# Side chains at the interface of a minibinder and a Colletotrichum protein

The target was a protein from the fungus Colletotrichum, annotated as containing a type I restriction enzyme R protein N-terminal domain. The sequence used may be just one domain of it.

Target: MHLPVIKRYYNNLKPNSLEVDVDILWSNILPLYFDIRKDYGIEPQQRPYPGVVKTTDFVITAVRNGQPKKIVVIEDKRVSDEGSGAVWQEAVTQVTDYMKVARTSNFVTFRKTETVYAIVTVGRYSRFYKLRKNELQLVDFDNTGGKTYEFKKDEESIDGILLDIVQKTVH

The site centred on the target's helical surface from Thr93 to Thr109. Around it lay a loop from Tyr49 to Lys54, Lys70 on a strand, and further loops carrying Arg111, Thr113 and Leu136. The binder was a helical miniprotein of 73 residues.

Starting binder: SLDDLSEQQQYDFLMGFGFLALEKYRPKADEVVERVLKAQDEREVTFKDILNIARGVLGDDQYNEIVNITLAQ

Predicted complex (target, then binder):
């Protein structure tokens, strides 16, 4: 994650930055881990279904036998909302809804109930979740009681989490 | 018709159906998810099984509403 381009996108995050500025940062981080040459896809998701409110900004797919399954859900919010418990809760609800539907849909196609992961980012801060194959509630990825990671200060921890998700989604 | 969907079309249908059910009828949609998970612990669950569970929880009117909206996309 310590690349000049990534550092520039992070340093460009200001109090008046928009959600798209957070999307830009993560759109350049995600391919460093979820490699298209290893049959991962990255889908920008603005409107997943006509008549449904947008629920995620990116979805990571693992392609197996020519068919993508949705394995990671990413929701970004703007810098000015970093301190808003309401925005954090809304974002967590949005990824939870997507993860519930994706896990069910993945099972029908691939005959496996597998863990689905989420990354919720508000500005410079991220939280990592999983929806275990048999559960209705999200849990923290690392069982830390809802730890919030700062991109620069917690770079090594974030790198470790992303690598672990890649390892657990090998296909 | 739902009987004619390919496996990929069934996947896409469930994504759309699931989001609409959560948007319009959240308590019932949450119950559908719970019942699908429980069924998956006991047996192999098919596309038709999920739809039958959803119909039982939502009732015919709400089920058909969501099906028709999902298919119209």
């Amino acid at each position: 994650m310590h690349l000049p381009v990534i550092k520039r996108y992070y340093n460009n995050l200001k109090p008046n930055s928009l959600e798209v500025d957070v999307d830009i940062l993560w759109s350049n981080i995600l391919p460093l881990y979820f490699d298209i040459r290893k049959d991962y896809g990255i889908e920008p998701q603005q409107r997943p279904y006509p008549g449904v409110v947008k629920t995620t900004d990116f979805v990571i797919t693992a392609v197996r036998n020519g068919q993508p399954k949705k394995i990671v859900v990413i929701e970004d919010k703007r810098v000015s909302d970093e301190g808003s418990g309401a925005v954090w809760q809304e974002a967590v609800t949005q990824v939870t809804d997507y993860m519930k539907v994706a896990r069910t849909s993945n099972f029908v196609t691939f005959r496996k109930t597998e863990t689905v992961y989420a990354i919720v980012t508000v500005g410079r801060y991220s939280r990592f979740y999983k929806l275990r194959k048999n559960e209705l509630q999200l849990v923290d990825f690392d069982n830390t009681g809802g730890k919030t990671y700062e991109f620069k200060k917690d770079e090594e921890s974030i790198d470790g989490i992303l690598l672990d998700i890649v390892q657990k989604t090998v296909h | 018709s739902l009987d004619d969907l390919s496996e990929q079309q069934q996947y896409d249908f469930l994504m759309g159906f699931g989001f609409l059910a959560l948007e319009k009828y959240r308590p019932k949609a949450d119950e559908v998810v719970e019942r699908v998970l429980k069924a998956q612990d006991e047996r192999e669950v098919t596309f038709k099984d999920i739809l039958n569970i959803a119909r039982g929880v939502l009732g015919d009117d709400q089920y058909n509403e969501i099906v028709n909206i999902t298919l119209a996309q």

Every structure and binding outcome here was computed, and none was measured. In each round a script altered the baseline, meaning the best design so far. Substitutions are always in the binder, and the residues they touch are the target's unless stated otherwise.

## Helix 1 against the target's helix

Round 1 made Leu14→Phe/Leu71→Arg. Leu14, in helix 1, had rested on the target's Ser105 and Val108, while Leu71, in helix 4, had no steady partner. Relative to the baseline, the pair greatly weakened the predicted association. The variant could not be placed reliably on the target. A phenyl ring may have been too bulky at 14, but the arginine could also have disturbed the binder's fold.

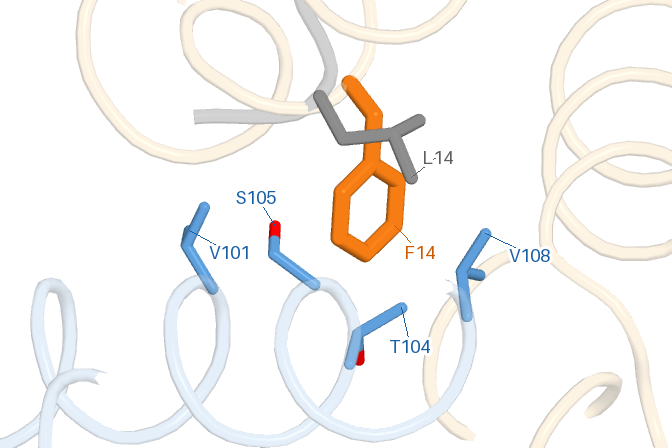
Leu14→Phe, overlaid on the earlier design's pose near Val101, Thr104, Ser105 and Val108, with the old side chain gray, the new one orange and target residues blue. In every panel, a dashed line is a polar contact in that particular model; the description keeps to bonds found in a majority of the models.

Round 2 tried Leu14→Tyr/Ile50→Ser, changing two binder residues that both leaned on target Val108, the isoleucine from helix 3. The combination seemed to diminish predicted affinity sharply, and no trustworthy arrangement emerged. Valine offers only a nonpolar surface, so exchanging its aliphatic partners for a large phenol and a small hydroxyl plausibly spoiled the fit, though the two effects could not be separated.

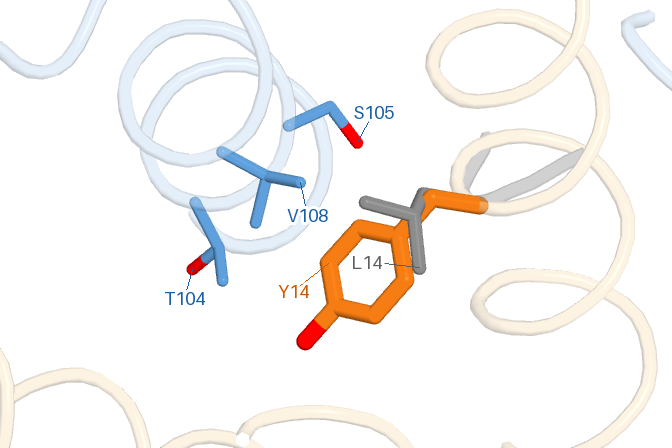
Leu14→Tyr beside target Thr104, Ser105 and Val108.

Round 3 made Met15→Tyr. The methionine had lain among target Lys70, Tyr98, Val101, Ala102 and Ser105. What this did, basically, was reduce predicted binding. Tyrosine kept Lys70, Val101 and Ala102 and made a backbone hydrogen bond to Ser105, but lost Tyr98. The binder's Tyr11 gained hydrogen bonds, and its Leu14 slipped off Ser105. A rigid ring probably could not follow a recess that flexible methionine had filled.

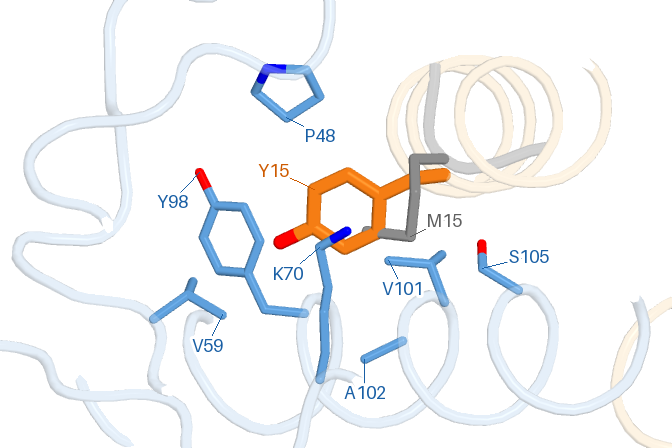
Met15→Tyr among target Lys70, Tyr98, Val101, Ala102 and Ser105.

Round 4 paired Met15→Phe/Gln73→Leu, the terminal glutamine having touched Tyr49 and Pro50 in the target's loop. This variant showed poorer predicted binding. Phenylalanine kept all of methionine's partners and Leu73 added Gly51, although binder Leu14 again left Ser105. The contacts did not explain the decline well, and neither substitution could be singled out.

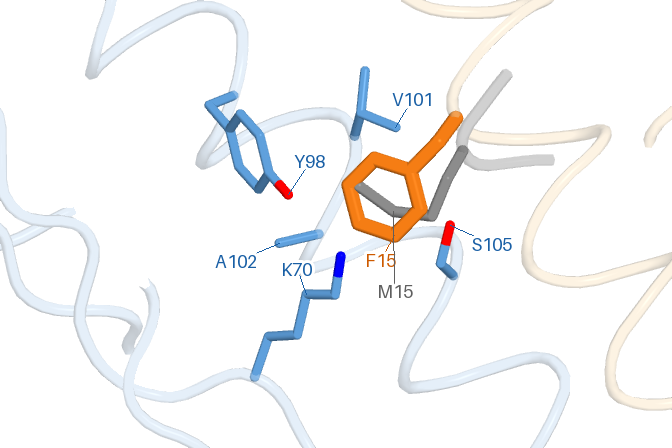
Met15→Phe with target Lys70, Tyr98, Val101, Ala102 and Ser105.

## Around the edges of the central patch

Round 5 made Asp30→Trp in helix 2, where the aspartate had formed a salt bridge with target Lys100. With tryptophan introduced, predicted affinity fell steeply, and the model found no convincing way to dock the binder. Removing a charge pair and inserting the largest side chain could each have contributed.

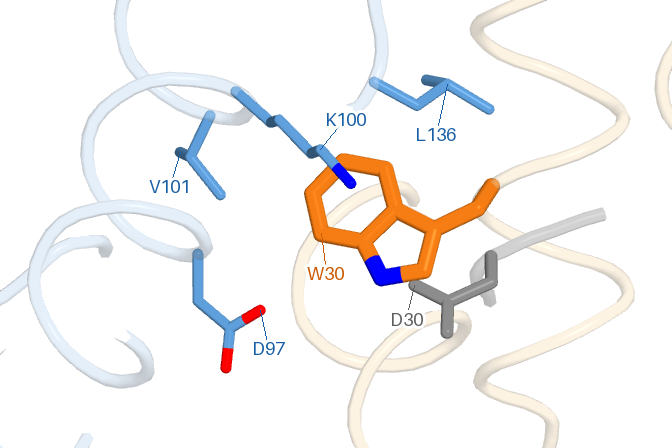
Asp30→Trp near target Asp97, Lys100, Val101 and Leu136.

In round 6 the binder was changed by Leu20→Pro, at a helix 1 position that had contacted target Tyr49. What followed for predicted binding was severe impairment, again without a dependable complex. Proline lacks the amide hydrogen needed within a helix, so it likely distorted the segment carrying much of the interface.

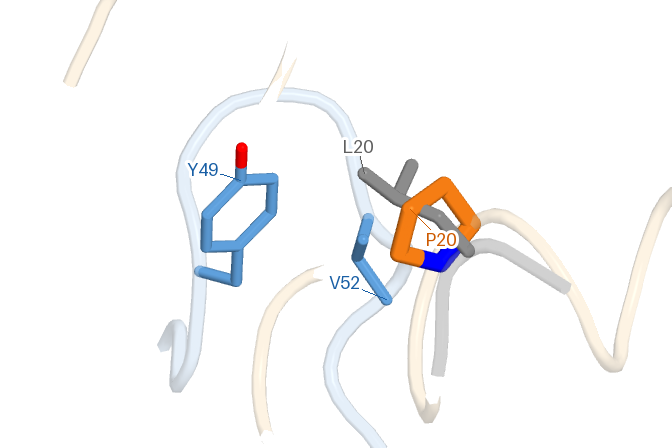
Leu20→Pro, overlaid on the earlier design's pose beside target Tyr49 and Val52.

Round 7 made Tyr11→Pro, earlier in the same helix. Tyrosine had touched target Lys70, Ser105, Asn106 and Thr109, hydrogen bonding to Asn106 and the Lys70 backbone. Relative to the baseline, proline strengthened the predicted association, and it was carried forward. Only a backbone hydrogen bond to Ser105 remained at this position, and binder Leu14 lost its Ser105 contact, so the contacts did not account for the gain. Proline is generally easier to accommodate near the start of a helix, and shedding the ring may have let this one sit better.

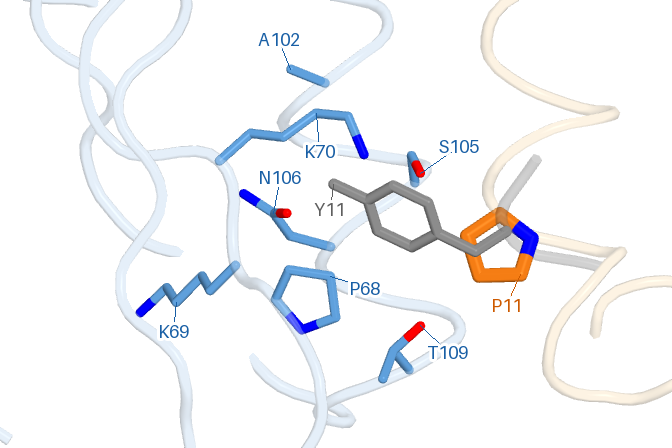
Tyr11→Pro near target Lys70, Ser105, Asn106 and Thr109.

Round 8 made Arg26→Tyr/Glu34→Leu in helix 2. Arg26 had formed a salt bridge with target Asp97, and Glu34 had lain against Leu136. Together they seemed to diminish predicted affinity. Leu34 still touched Leu136, whereas Tyr26 found no lasting partner. The missing salt bridge was the likelier cause, though it was not tested alone.

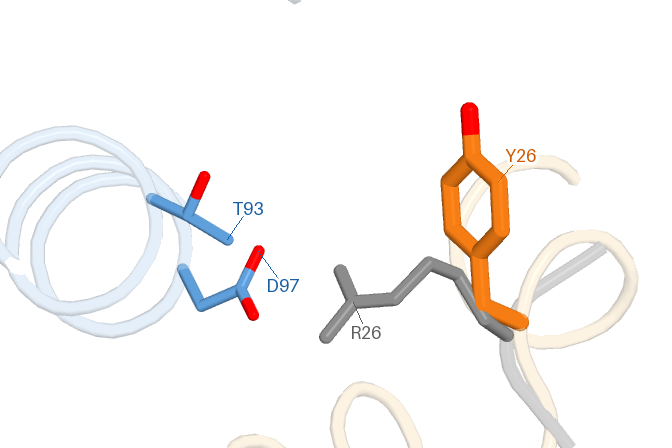
Arg26→Tyr near target Thr93 and Asp97.

## The middle of helix 1

Round 9 made Leu14→Asn alone, the leucine now resting just on target Val108. What asparagine did, basically, was cut predicted binding drastically, leaving the binder without a credible position. Its amide is similar in size to leucine's side chain but polar, and burying it against valine would be costly. With the aromatic variants, this suggested a preference for a medium-sized aliphatic residue.

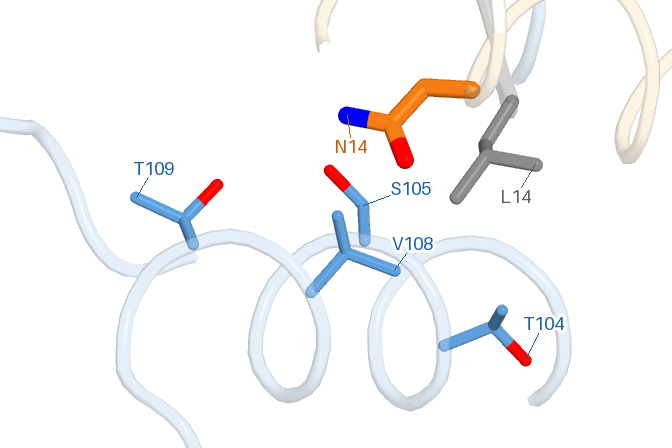
Leu14→Asn beside target Thr104, Ser105, Val108 and Thr109.

Round 10 repeated Met15→Tyr on the Pro11 baseline, where methionine still touched target Lys70, Tyr98, Val101, Ala102 and Ser105. The variant showed much poorer predicted binding. Tyrosine reached only Lys70, Val101 and Ala102, again missing Tyr98. The penalty exceeded that of round 3, perhaps because the binder no longer had Tyr11 to offer compensating hydrogen bonds.

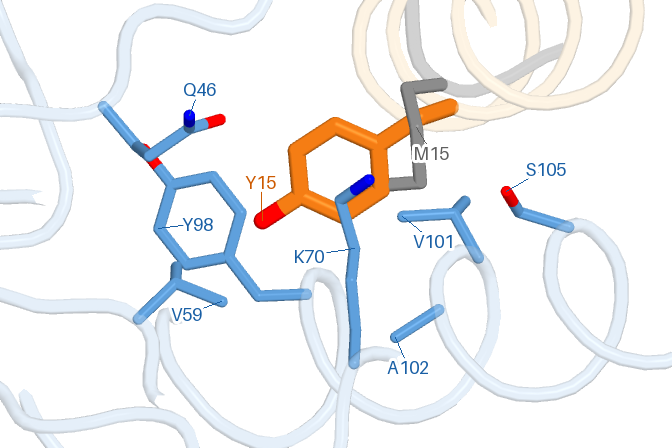
Met15→Tyr in the Pro11 binder, with target Lys70, Tyr98, Val101, Ala102 and Ser105.

## Helices 1 and 2 and the flanking loops

Round 11 made Glu23→Gln late in helix 1, where glutamate had touched Val53 in the target's loop. With glutamine introduced, predicted affinity held about steady, and the baseline stayed. Gln23 only grazed Val52 and Val53, and binder Gln40 lost its hydrogen bond to target Thr113. The negative charge at 23 apparently contributed little.

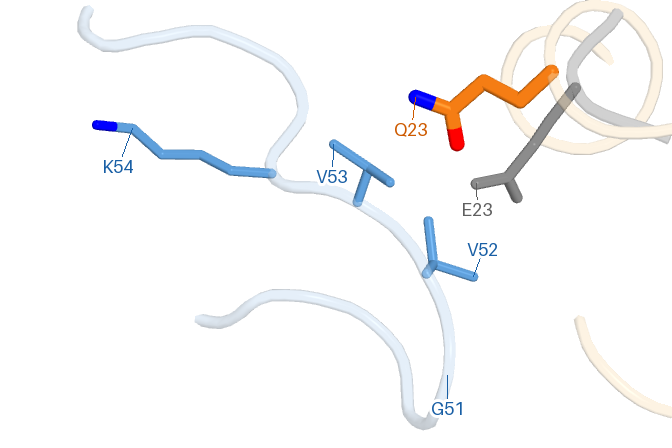
Glu23→Gln beside the target loop from Gly51 to Lys54.

In round 12 the binder was changed by Val33→Phe, at a helix 2 position that had contacted target Lys100 and Leu136. What followed for predicted binding was enhancement, and Phe33 joined the baseline. The ring kept Lys100 and exchanged Leu136 for Val101. It probably extended the nonpolar patch that binder Met15 already covered, while lying along the hydrocarbon part of the lysine.

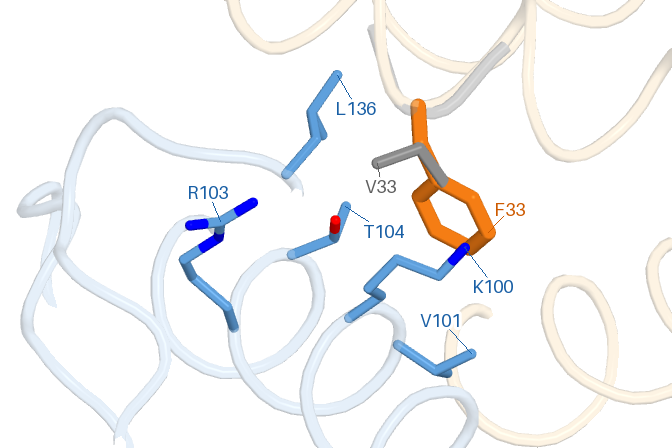
Val33→Phe near target Lys100, Val101, Thr104 and Leu136.

Round 13 made Phe19→Met/Glu44→Pro. Phe19, in helix 1, had touched target Pro48, Asp97, Tyr98 and Val101, and Glu44, in a binder loop, had formed a salt bridge with Arg111. Relative to the baseline, the pair strengthened the predicted association, and both were kept.

Met19 traded Pro48 for Val52 and held the other partners, while Pro44 made no steady contact. Binder Met15 now reached target Tyr49, and binder Leu20 reached Gly51 and Val52. Methionine may have let helix 1 settle against the target's loop, or proline may have stiffened the binder's own loop, but neither was tested separately.

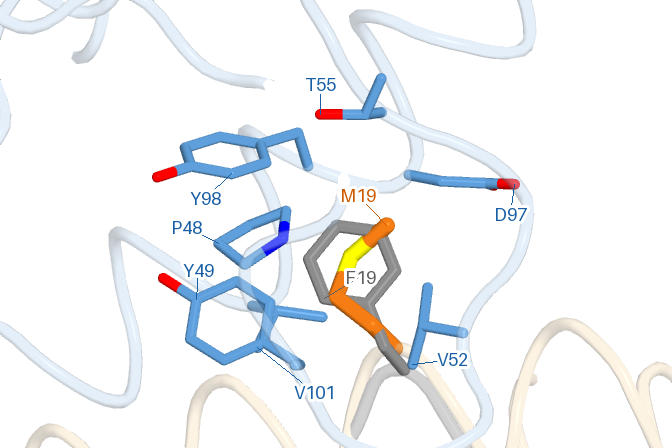
Phe19→Met among target Pro48, Val52, Asp97, Tyr98 and Val101.

Round 14 tried Gly18→Trp/Gln40→Phe. Gly18, in helix 1, had only brushed target Val101, and Gln40, in helix 2, had lain on Phe107. The pair seemed to diminish predicted affinity greatly. Trp18 touched Val101 and Thr104, and Phe40 touched Phe107 and Thr113. However, binder Met19 lost Asp97, Phe47 lost Val108 and Ile50 lost Thr104. The added bulk, from either ring or both, probably propped the surfaces apart.

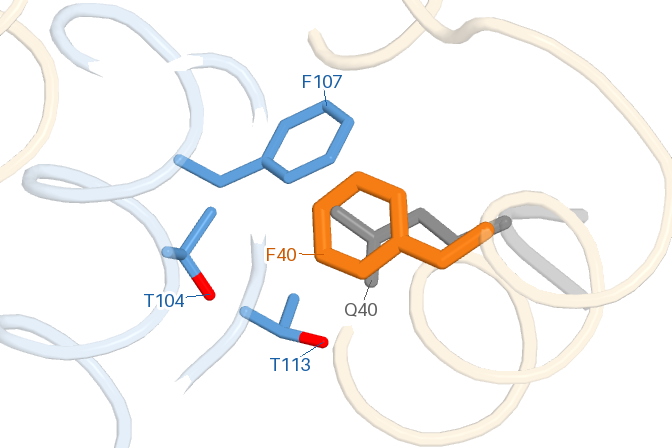
Gln40→Phe with target Thr104, Phe107 and Thr113.

Round 15 made Leu22→Lys, where the helix 1 leucine had rested against target Asp97. What this did, basically, was reduce predicted binding. Lysine formed a salt bridge with Asp97 and touched Val101, but binder Asp30 lost its bridge to Lys100 and ended up near the like-charged Asp97. Binder Phe33 left Lys100 and gained Thr104, and Phe47 left Val108. The new charge pair apparently came at the expense of a better existing arrangement.

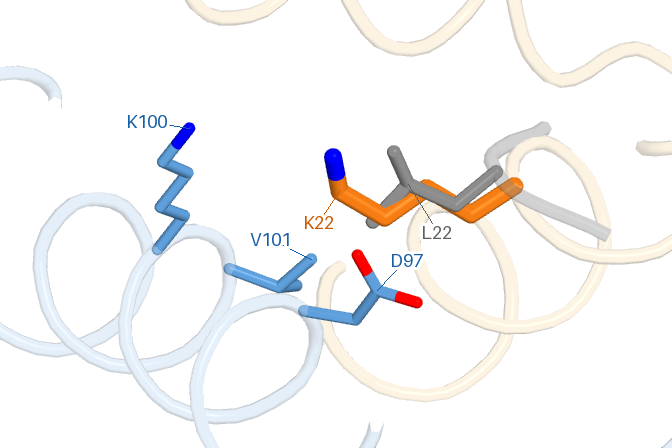
Leu22→Lys near target Asp97, Lys100 and Val101.

Round 16 made Glu23→Ala. In this baseline glutamate touched target Val52 and Val53 and hydrogen bonded to the backbone of Val53 and Lys54. The variant showed essentially unchanged predicted binding and was not adopted. Alanine scarcely reached Val52, and binder Met19 lost that contact. Those hydrogen bonds were apparently dispensable, perhaps because water could satisfy the loop equally well.

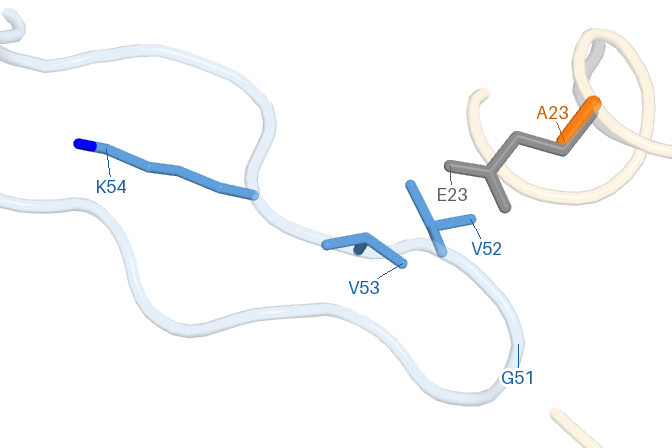
Glu23→Ala beside target Gly51, Val52, Val53 and Lys54.

## The interface as a whole

The best design came from round 13 and carried Tyr11→Pro/Phe19→Met/Val33→Phe/Glu44→Pro. It was predicted to bind far better than the start, with a confidently modelled interface.

Final binder: SLDDLSEQQQPDFLMGFGMLALEKYRPKADEVFERVLKAQDERPVTFKDILNIARGVLGDDQYNEIVNITLAQ

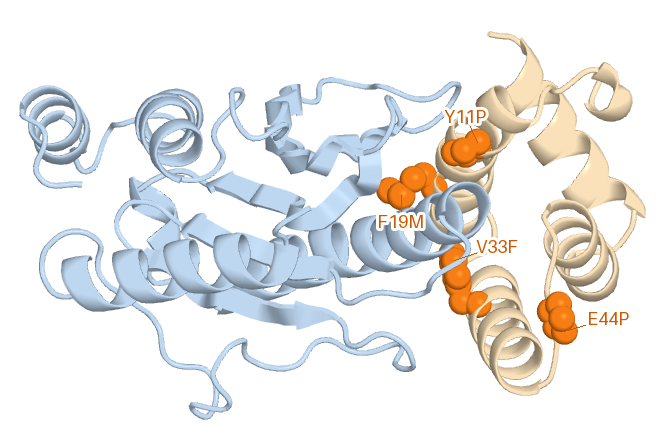
The final complex, with the target pale blue, the binder pale orange and side chains that differ from the start as orange spheres.

The predictions favored close nonpolar packing along the target's helix: leucine at binder position 14 against Ser105 and Val108, flexible methionine at 15 against Tyr98, Val101 and Ala102, and phenylalanine at 33 against Lys100 and Val101. Methionine at 19, tested only with Pro44, joined this patch to the target's Val52 loop alongside binder Leu20. At the edge, the predictions favored keeping binder Asp30 opposite target Lys100 and probably Arg26 opposite Asp97, with leucine rather than lysine at 22. Proline suited position 11, and position 23 tolerated glutamine or alanine.

The predictions disfavored asparagine at 14, tyrosine at 15, proline at 20 and tryptophan at 30. Rings at 14, 18 and 40 were also suspect, though tried only in pairs. Overall, they favored side chains that fitted without displacing their neighbours over those that merely added contacts.